# Binder Side Chains at a Polar, Arginine-Rich Protein Surface: A Nanobody Case Study

The target is a cyanovirin-N domain-containing protein from leotiomyceta; the binder is a nanobody of 125 residues.

Target sequence: MKFLVLLLGAAYVSAAVVEPRRGGNRKAGSQTTSAAAAATGAATSGASGSTQVFTEIGGVPGNECLTFRNNGEIVDAACVDTAADRQMTPTTLSSGDAALKVQRTFTAGFRPDLVDVDACVGFNGTHFRAEDCTASGIELVTLQNGELVASGGACASGHDDAAQMTVDTQGQSCASYTTTNVTPSTS

Starting nanobody sequence: QVQLVESGGGLVQTGGSLRLSCAASGRTSLIRFMGWFRQAPGKEREFVSSIFLKGGSIFYANSVKGRFTISRDNAKNTVYLQMNSLKAEDTAVYYCAAEVDDEDDDDPSDPTIYWGQGTQVTVSS

Backbone model:
């Protein structure tokens, strides 16, 4: 029927002017940042920036947005503005350290240390992943000039064949990310 | 698909030791985490320990820290739980679990978990 075709036609209104990137890699129209009313993250003990979705430039076609699994791993997945598992908020911790707070909550599973804590992007010496913001021995990761960089200089370098975030521990071959402001989701 | 087979359960006295093994087979290259959970009669299944297979990060429940040690062999298809200084409250069925990255039918934020059949550990006083 013609209306089925029209529905499919509406699915490709996005601008497809991309170097060899594919499918759905444009996403997340600008959301209003006026969500200050409901979910400003008042539980943080420092200043907070706008909550953001992070898109990997040259990421997995159709799945370019950084997404947190319940085990804390970071993967490329479809860009969805309303899912807390894609959302990070730049913040200053009570220690004075800059961090990216992970918006999703974590449930019982293989990372019980993430349940009922403030989670930040951290570097444990090998991987960037969700860590307790107060965990000792963890470098905090921030966005600097479009790159995700741990305090000691390691950087996110892209993704592997399983769409998992990779790290260059020497900080030499860093991937680039763009951000989109979104309304913070509650869990 | 991944299959998990536990072994090494049994009866032991308080203060004793046991070593559990979990052998994984099938599509083991997709496994991200392996770990141990336990369920005592009338209680919910609870986390015991896990190991991240890509980087070796290890996690323990507070109730077992310092007494239990998770490890894996170099083949990466088998994980072990060395249980020392066993207490009556450690009595439970112990389940091996594996978290896999199965992109065919899963939400990337909620990966599939496979469970073993369980092995009984009984600690007598």
């Amino acid at each position: 029927m013609k209306f089925l075709v029209l529905l499919l036609g509406a699915a490709y209104v996005s601008a497809a002017v991309v170097e060899p990137r594919r499918g759905g890699n444009r996403k997340a129209g600008s959301q209003t940042t006026s969500a200050a009313a409901a979910a400003t993250g008042a539980a943080t003990s420092g200043a907070s920036g706008s909550t953001q979705v992070f898109t990997e430039i040259g990421g997995v076609p159709g799945n370019e947005c950084l997404t947190f699994r319940n085990n804390g791993e970071i993967v490329d997945a479809a860009c969805v503005d309303t899912a807390a598992d894609r959302q990070m908020t730049p913040t200053t911790l009570s220690s004075g350290d800059a961090a990216l707070k992970v918006q999703r909550t974590f449930t019982a599973g293989f990372r019980p240390d993430l349940v009922d804590v403030d989670a930040c992007v951290g570097f444990n010496g090998t991987h960037f992943r969700a860590e307790d913001c107060t965990a000792s021995g963890i470098e905090l990761v921030t966005l600097q000039n479009g790159e995700l960089v741990a305090s000691g200089g390691a950087c996110a370098s892209g993704h592997d064949d399983a769409a998992q975030m990779t790290v260059d521990t020497q900080g030499q071959s860093c991937a680039s990310y763009t951000t989109t402001n979104v309304t913070p989701s509650t869990s | 698909q991944v299959q998990l087979v536990e072994s090494g359960g049994g009866l032991v006295q308080t203060g004793g030791s046991l070593r559990l093994s979990c052998a994984a087979s099938g599509r083991t290259s997709l496994i991200r985490f392996m770990g141990w959970f336990r369920q005592a009669p009338g209680k919910e299944r609870e986390f015991v320990s896990s190991i991240f297979l890509k980087g070796g990060s290890i996690f323990y429940a507070n109730s077992v820290k310092g007494r239990f040690t998770i490890s894996r062999d170099n083949a990466k298809n088998t994980v072990y739980l060395q249980m020392n200084s066993l207490k009556a409250e450690d009595t439970a069925v112990y389940y091996c679990a594996a978290e896999v990255d199965d992109e065919d039918d899963d939400d990337p934020s909620d990966p599939t978990i496979y469970w073993g059949q369980g092995t009984q550990v009984t600690v007598s006083s």

Residues are numbered sequentially along each chain, not by an antibody scheme. All structures and outcomes here come from computation; nothing was measured.

The target site mixes charge with a small greasy patch. F110 and P112 offer hydrophobic surface, R69, R111 and R129 bring positive charge, and E73, D85 and D160 bring negative charge. N71, N124 and Q164 add polar groups.

In the starting model, the nanobody meets this surface with all three CDR loops. F33 in CDR1, framework residues F37 and F47, and A97 and I113 in CDR3 surround target F110. In CDR2, F59 packs against R111 and D113, while K54 forms a salt bridge with D160. In CDR3, D101 pairs with R69. Each change below was tested on the parent sequence, meaning the best design up to that point.

## 1. R to Q at position 32

Trial 1 changed R to Q at position 32, in CDR1. Predicted affinity held about level, and the parent sequence stayed as it was. R32 had formed a salt bridge with target E73 but sat close to the like-charged R69. Q32 gave up both and formed hydrogen bonds to N71 and Q164. Those new bonds may have offset the lost salt bridge.

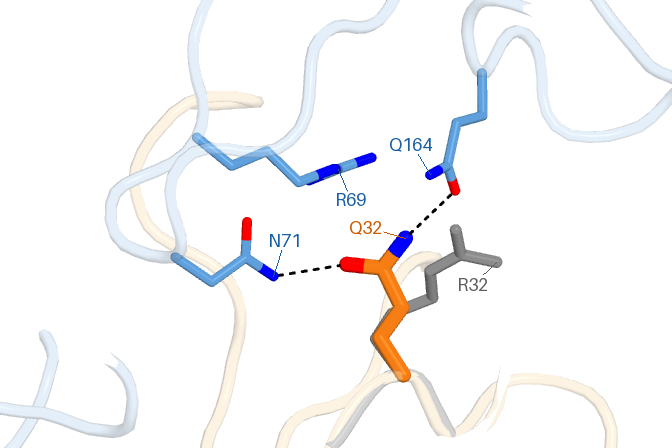
R to Q at position 32, with the old side chain in gray, the new one in orange and target residues R69, N71 and Q164 in blue. Each close-up shows one of several predicted models, with close polar atoms joined by dashes; the text goes by what most predictions agree on, which may be fewer bonds.

## 2. K to Y at position 54 and S to T at position 57

Trial 2 made two changes in CDR2: K to Y at position 54 and S to T at position 57. The pair ranked lower in predicted binding, so neither was kept. K54 lost its salt bridge with target D160, and Y54 made only slight contact with H127. S57 had hydrogen-bonded to N124 and R129; T57 merely packed against R129. Losing a positive charge opposite D160 is a likely cost, but the two effects cannot be separated.

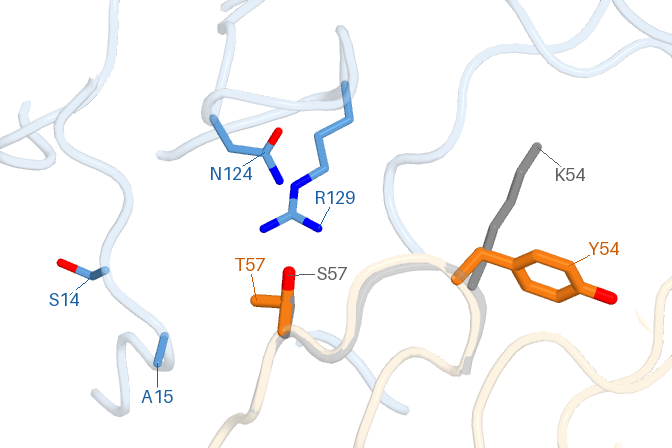
K to Y at position 54 and S to T at position 57, with target residues S14, A15, N124 and R129.

## 3. R to Q at position 32 and S to A at position 109

Trial 3 combined R to Q at position 32 with S to A at position 109, in CDR3. Computed binding went up, and both changes entered the parent sequence. S109 had hydrogen-bonded to target D85 and, backbone to backbone, with N70; A109 packed against T67 instead. Q32 made only light contact with R69 and Q164, while K54 gained a hydrogen bond to Q164. Since Q32 alone had been neutral, A109 or the combination probably mattered, though the contacts do not clearly show why.

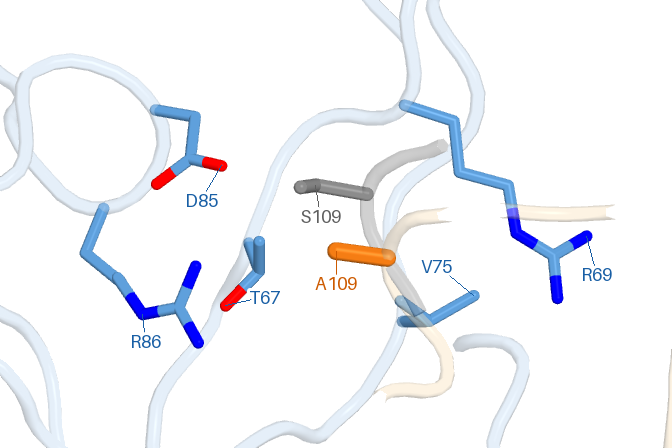
S to A at position 109, with target residues T67, R69, V75, D85 and R86.

## 4. F to G at position 52 and D to R at position 101

Trial 4 changed F to G at position 52, in CDR2, and D to R at position 101, in CDR3. The pair was predicted to destabilize the complex severely, and the parent sequence was retained. F52 had packed against target E73 and H127; G52, with no side chain, held no steady contact. D101 had formed a salt bridge with R69. R101 placed like charge there, although it also packed on R69 and A162 and hydrogen-bonded to the backbone of A162. Lost packing and charge repulsion may both have contributed.

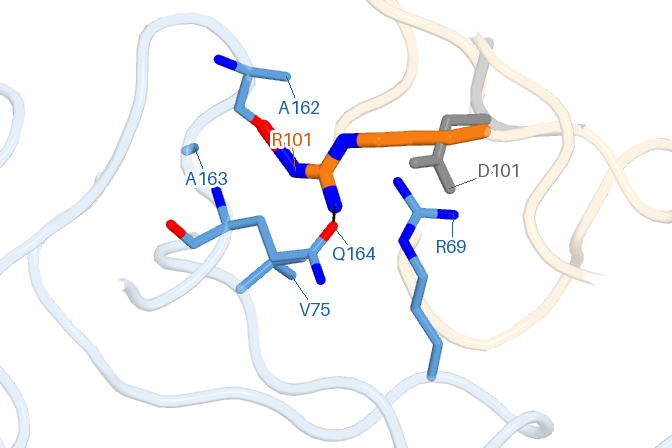
D to R at position 101, with target residues R69, V75, A162, A163 and Q164.

## 5. F to Y at position 33 and K to V at position 54

Trial 5 paired F to Y at position 33, in CDR1, with K to V at position 54, in CDR2. Predicted affinity fell, and both changes were dropped. Y33 kept the packing of F33 on target N71, F110 and R111, and added hydrogen bonds to E73 and the backbone of N71. V54, however, lost the salt bridge with D160 and the hydrogen bond to Q164, packing on H127 instead. The uncharged V54 is the likelier source of the loss, but Y33 was not tested alone.

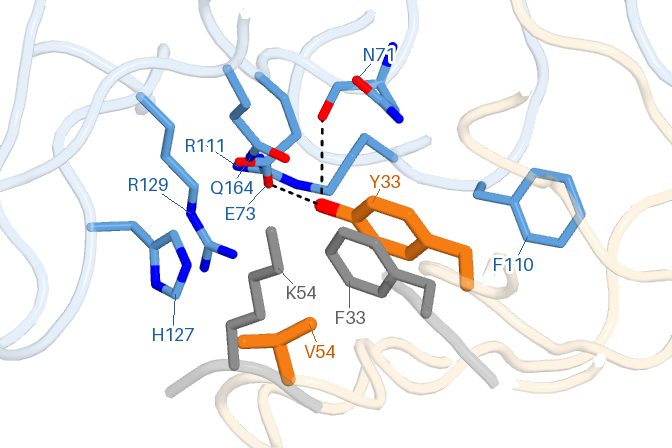
F to Y at position 33 and K to V at position 54, with target residues N71, E73, F110, R111, H127, R129 and Q164.

## 6. F to M at position 33 and G to D at position 55

Trial 6 joined F to M at position 33, in CDR1, with G to D at position 55, in CDR2. The double change ranked higher in predicted binding and became the parent sequence. M33 packed on the same target residues as F33: N71, F110 and R111. G55 had only grazed T126, whereas D55 formed a salt bridge with R129 and hydrogen bonds to N124, T126 and H127. Negative charge beside R129 is a plausible reason for the gain, though the two changes were never separated.

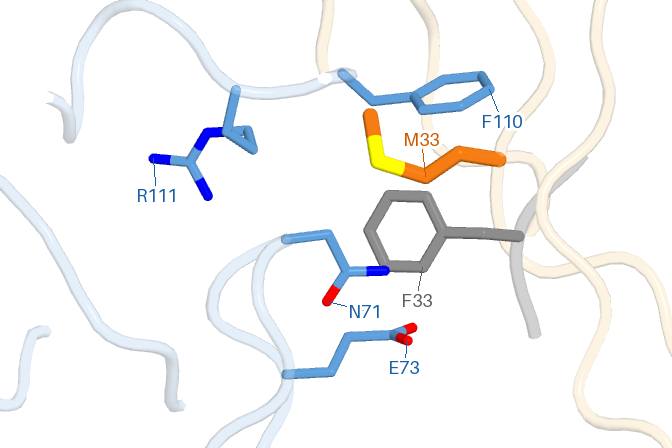
F to M at position 33, with target residues N71, E73, F110 and R111.

## 7. F to L at position 59 and D to Q at position 107

Trial 7 changed F to L at position 59, in CDR2, and D to Q at position 107, in CDR3. Computed binding dropped sharply, and the parent sequence stood. L59 still packed on target R111 and reached P112, but lost D113. D107 gave up a hydrogen bond to S30, and Q107 made only weak contacts. Elsewhere, S50 lost its hydrogen bond to the backbone of F110. The smaller, non-aromatic L59 may have filled the site less well, but Q107 could share the blame.

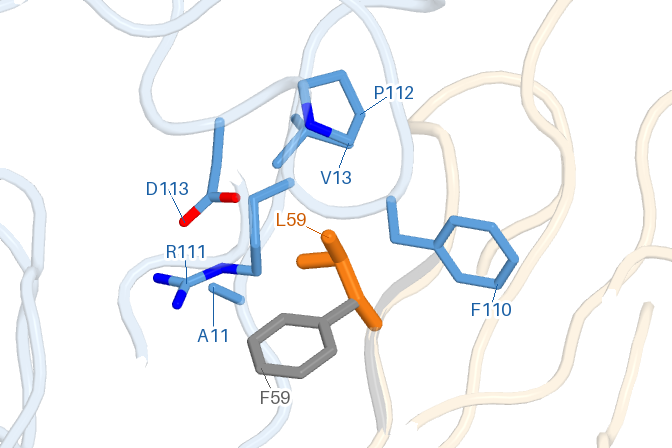
F to L at position 59, with target residues A11, V13, F110, R111, P112 and D113.

## 8. P to L at position 111

Trial 8 changed P to L at position 111, in CDR3. This was predicted to stabilize the complex, and L111 joined the parent sequence. P111 had packed against target R69, and L111 did the same in a slightly shifted pose. The listed contact is unchanged, so it does not explain the gain.

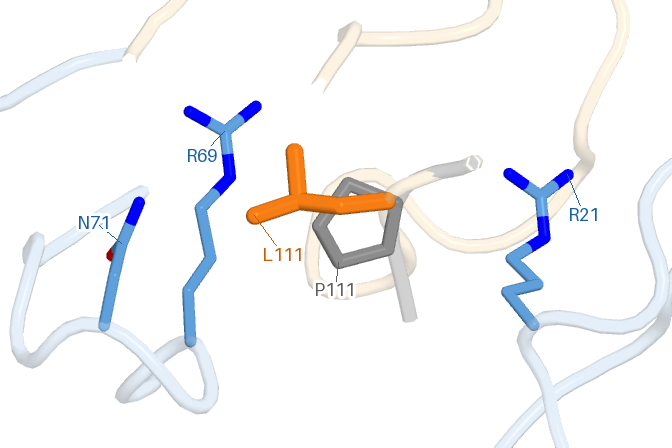
P to L at position 111, with target residues R21, R69 and N71.

## 9. F to H at position 52

Trial 9 changed F to H at position 52, in CDR2. Predicted affinity was essentially unchanged, and F52 remained in the parent sequence. F52 had packed on target N71, E73, R111 and R129; H52 replaced this with a hydrogen bond to E73. The salt bridge between K54 and D160 also disappeared. The polar contact with E73 may have compensated for the lost packing.

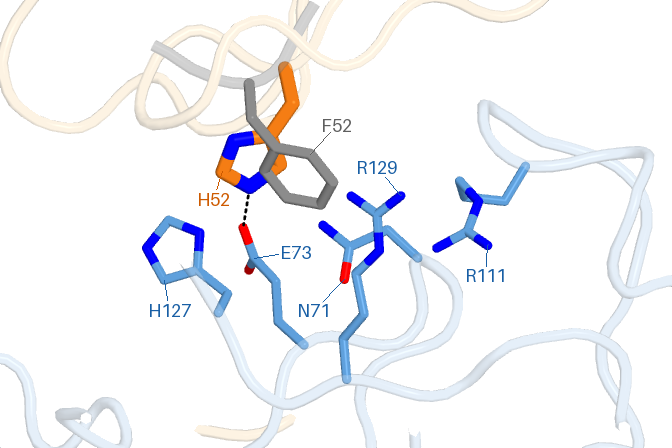
F to H at position 52, with target residues N71, E73, R111, H127 and R129.

## 10. L to I at position 111

Trial 10 changed L to I at position 111, in CDR3. The variant ranked level with the parent sequence, which kept L111. Both side chains packed on target R69. They are hydrophobic and equal in size, which fits the neutral result.

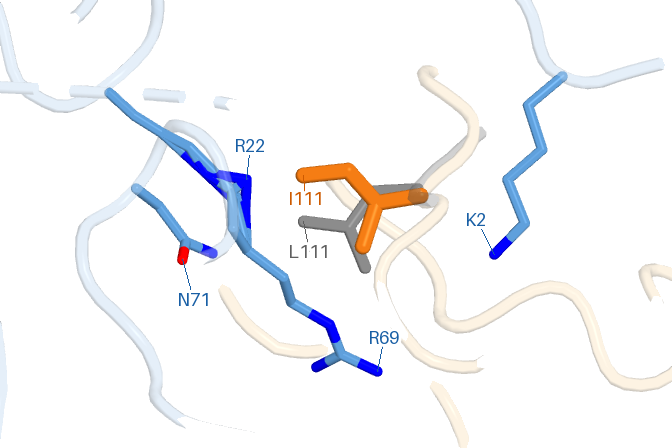
L to I at position 111, with target residues K2, R22, R69 and N71.

## 11. F to S at position 59

Trial 11 changed F to S at position 59, in CDR2. The complex was predicted to be strongly destabilized, so F59 was kept. F59 had packed on target R111 and D113, while S59 held no steady contact. M33 also lost R111, and S50 lost its hydrogen bond to the backbone of F110. A small polar side chain probably cannot replace the broad aromatic surface here.

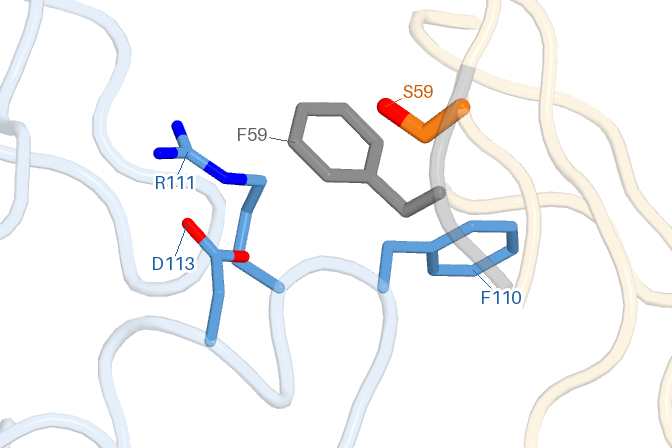
F to S at position 59, with target residues F110, R111 and D113.

## 12. D to S at position 101 and D to N at position 106

Trial 12 made two CDR3 changes: D to S at position 101 and D to N at position 106. Computed binding barely moved, and the parent sequence was not replaced. D101 lost its salt bridge and packing with target R69, leaving S101 only a faint touch. Position 106 had no steady target contact before or after. The salt bridge from D101 may therefore add little in this setting.

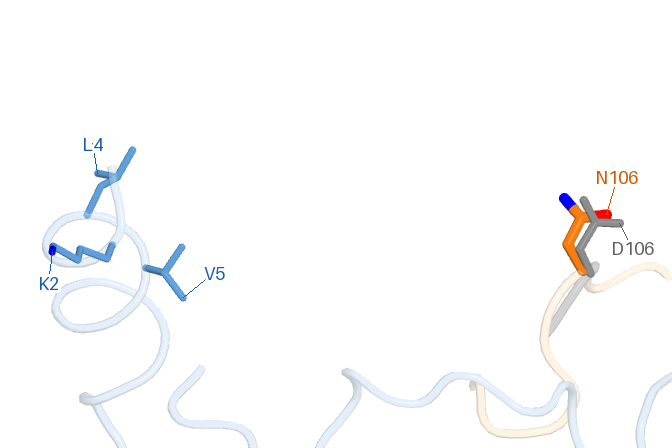
D to N at position 106, with target residues K2, L4 and V5.

## 13. S to T at position 50

Trial 13 changed S to T at position 50, in CDR2. It ranked about equal, and S50 stayed in the parent sequence. Both side chains packed on target F110 and hydrogen-bonded to its backbone, although F47 lost its packing there. Keeping the hydroxyl group probably preserved the main interaction.

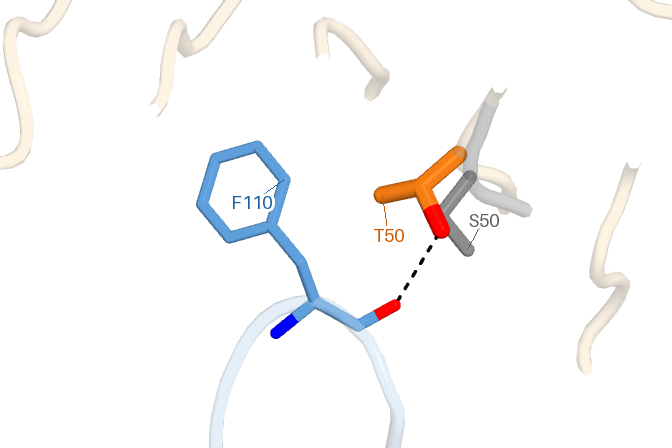
S to T at position 50, with target residue F110.

## 14. E to S at position 103 and D to E at position 105

Trial 14 changed E to S at position 103 and D to E at position 105, both in CDR3. Predicted affinity showed no real change, and neither was adopted. Position 103 made no steady target contact with either residue. D105 had only brushed R21, and E105 lost even that. With so little contact at stake, a neutral result is unsurprising.

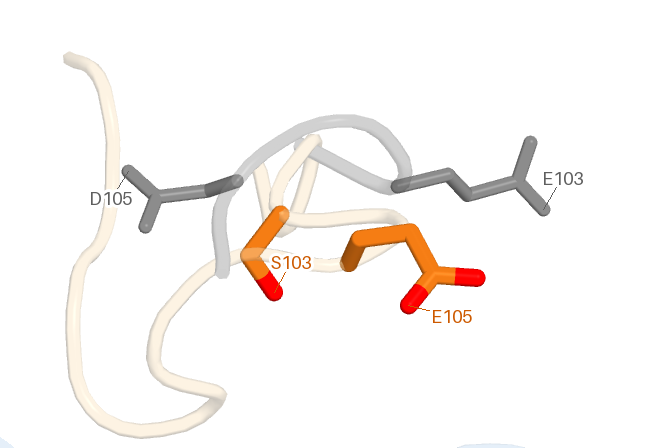
D to E at position 105 and E to S at position 103, with no target residue close enough to be drawn.

## 15. D to N at position 106

Trial 15 changed D to N at position 106, in CDR3, on its own. The predicted ranking was again about even, and D106 was retained. Neither side chain held a steady target contact, so removing this negative charge probably had little to act on.

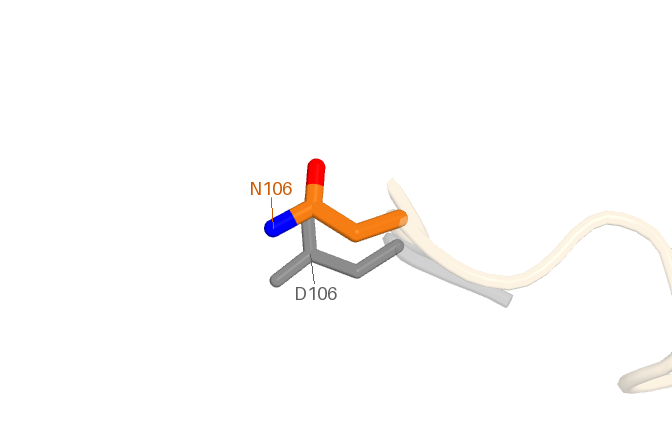
D to N at position 106, with no target residue close enough to be drawn.

## 16. G to A at position 35 and E to R at position 103

Trial 16 combined G to A at position 35, in CDR1, with E to R at position 103, in CDR3. Computed binding stayed about the same, and the parent sequence was left unaltered. A35 packed on target F110, which G35 had only grazed, but F37 lost G109. R103 hydrogen-bonded to the backbone of A162 while lying close to the like-charged R69. These gains and costs may have balanced.

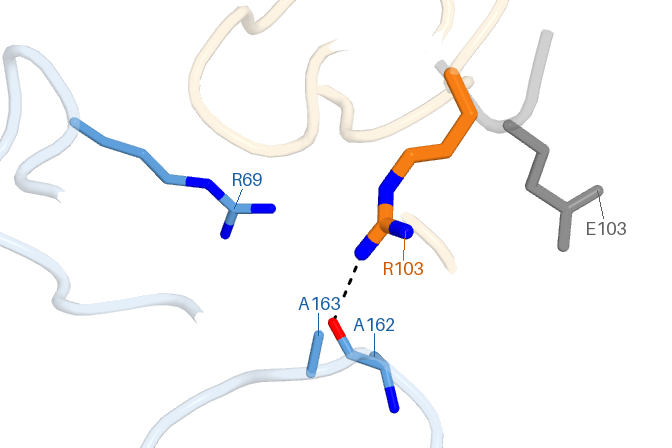
E to R at position 103, with target residues R69, A162 and A163.

## The best design

The best design was the parent sequence established in trial 8. It carries Q32, M33, D55, A109 and L111, and its predicted binding is far better than that of the starting nanobody.

Best nanobody sequence: QVQLVESGGGLVQTGGSLRLSCAASGRTSLIQMMGWFRQAPGKEREFVSSIFLKDGSIFYANSVKGRFTISRDNAKNTVYLQMNSLKAEDTAVYYCAAEVDDEDDDDPADLTIYWGQGTQVTVSS

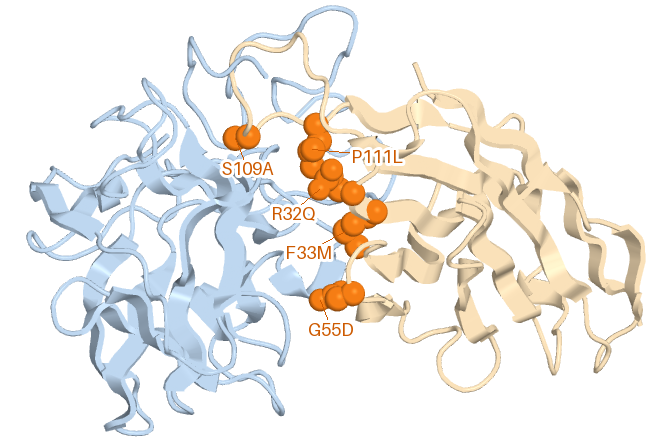
The whole modelled complex, with the target in pale blue, the binder in pale orange and the side chains that differ from the start as orange spheres.

## What this target wants from a binder

The predictions favor a hydrophobic cluster around target F110, built from M33, F37, F47, A97 and I113 of the binder. S50 supports it with a hydrogen bond to the F110 backbone, and T serves there about as well.

Position 59 gives the clearest lesson: keep F against R111 and D113. S alone was strongly unfavorable, and L fared as badly, though alongside Q107. Position 52 is more flexible. H matched F, whereas G appeared only in a poor pair with R101.

Charge should complement the target locally. K54 suits D160, and both pairs that replaced it ranked worse, although neither isolates the effect. D55 suits R129, but its benefit came together with M33. At position 101, D pairs with R69, yet S was tolerated alongside N106; R is best avoided, with the caveat that it was tested only with G52.

Q is acceptable at position 32, and A109 looks favorable beside it. At position 111, L improved on P, and I matched L. Positions 103, 105 and 106 tolerated the changes tried, so they are poor places to seek large predicted gains. The design to avoid is one that strips the aromatic ring from position 59 or leaves D160 and R129 without opposite charges.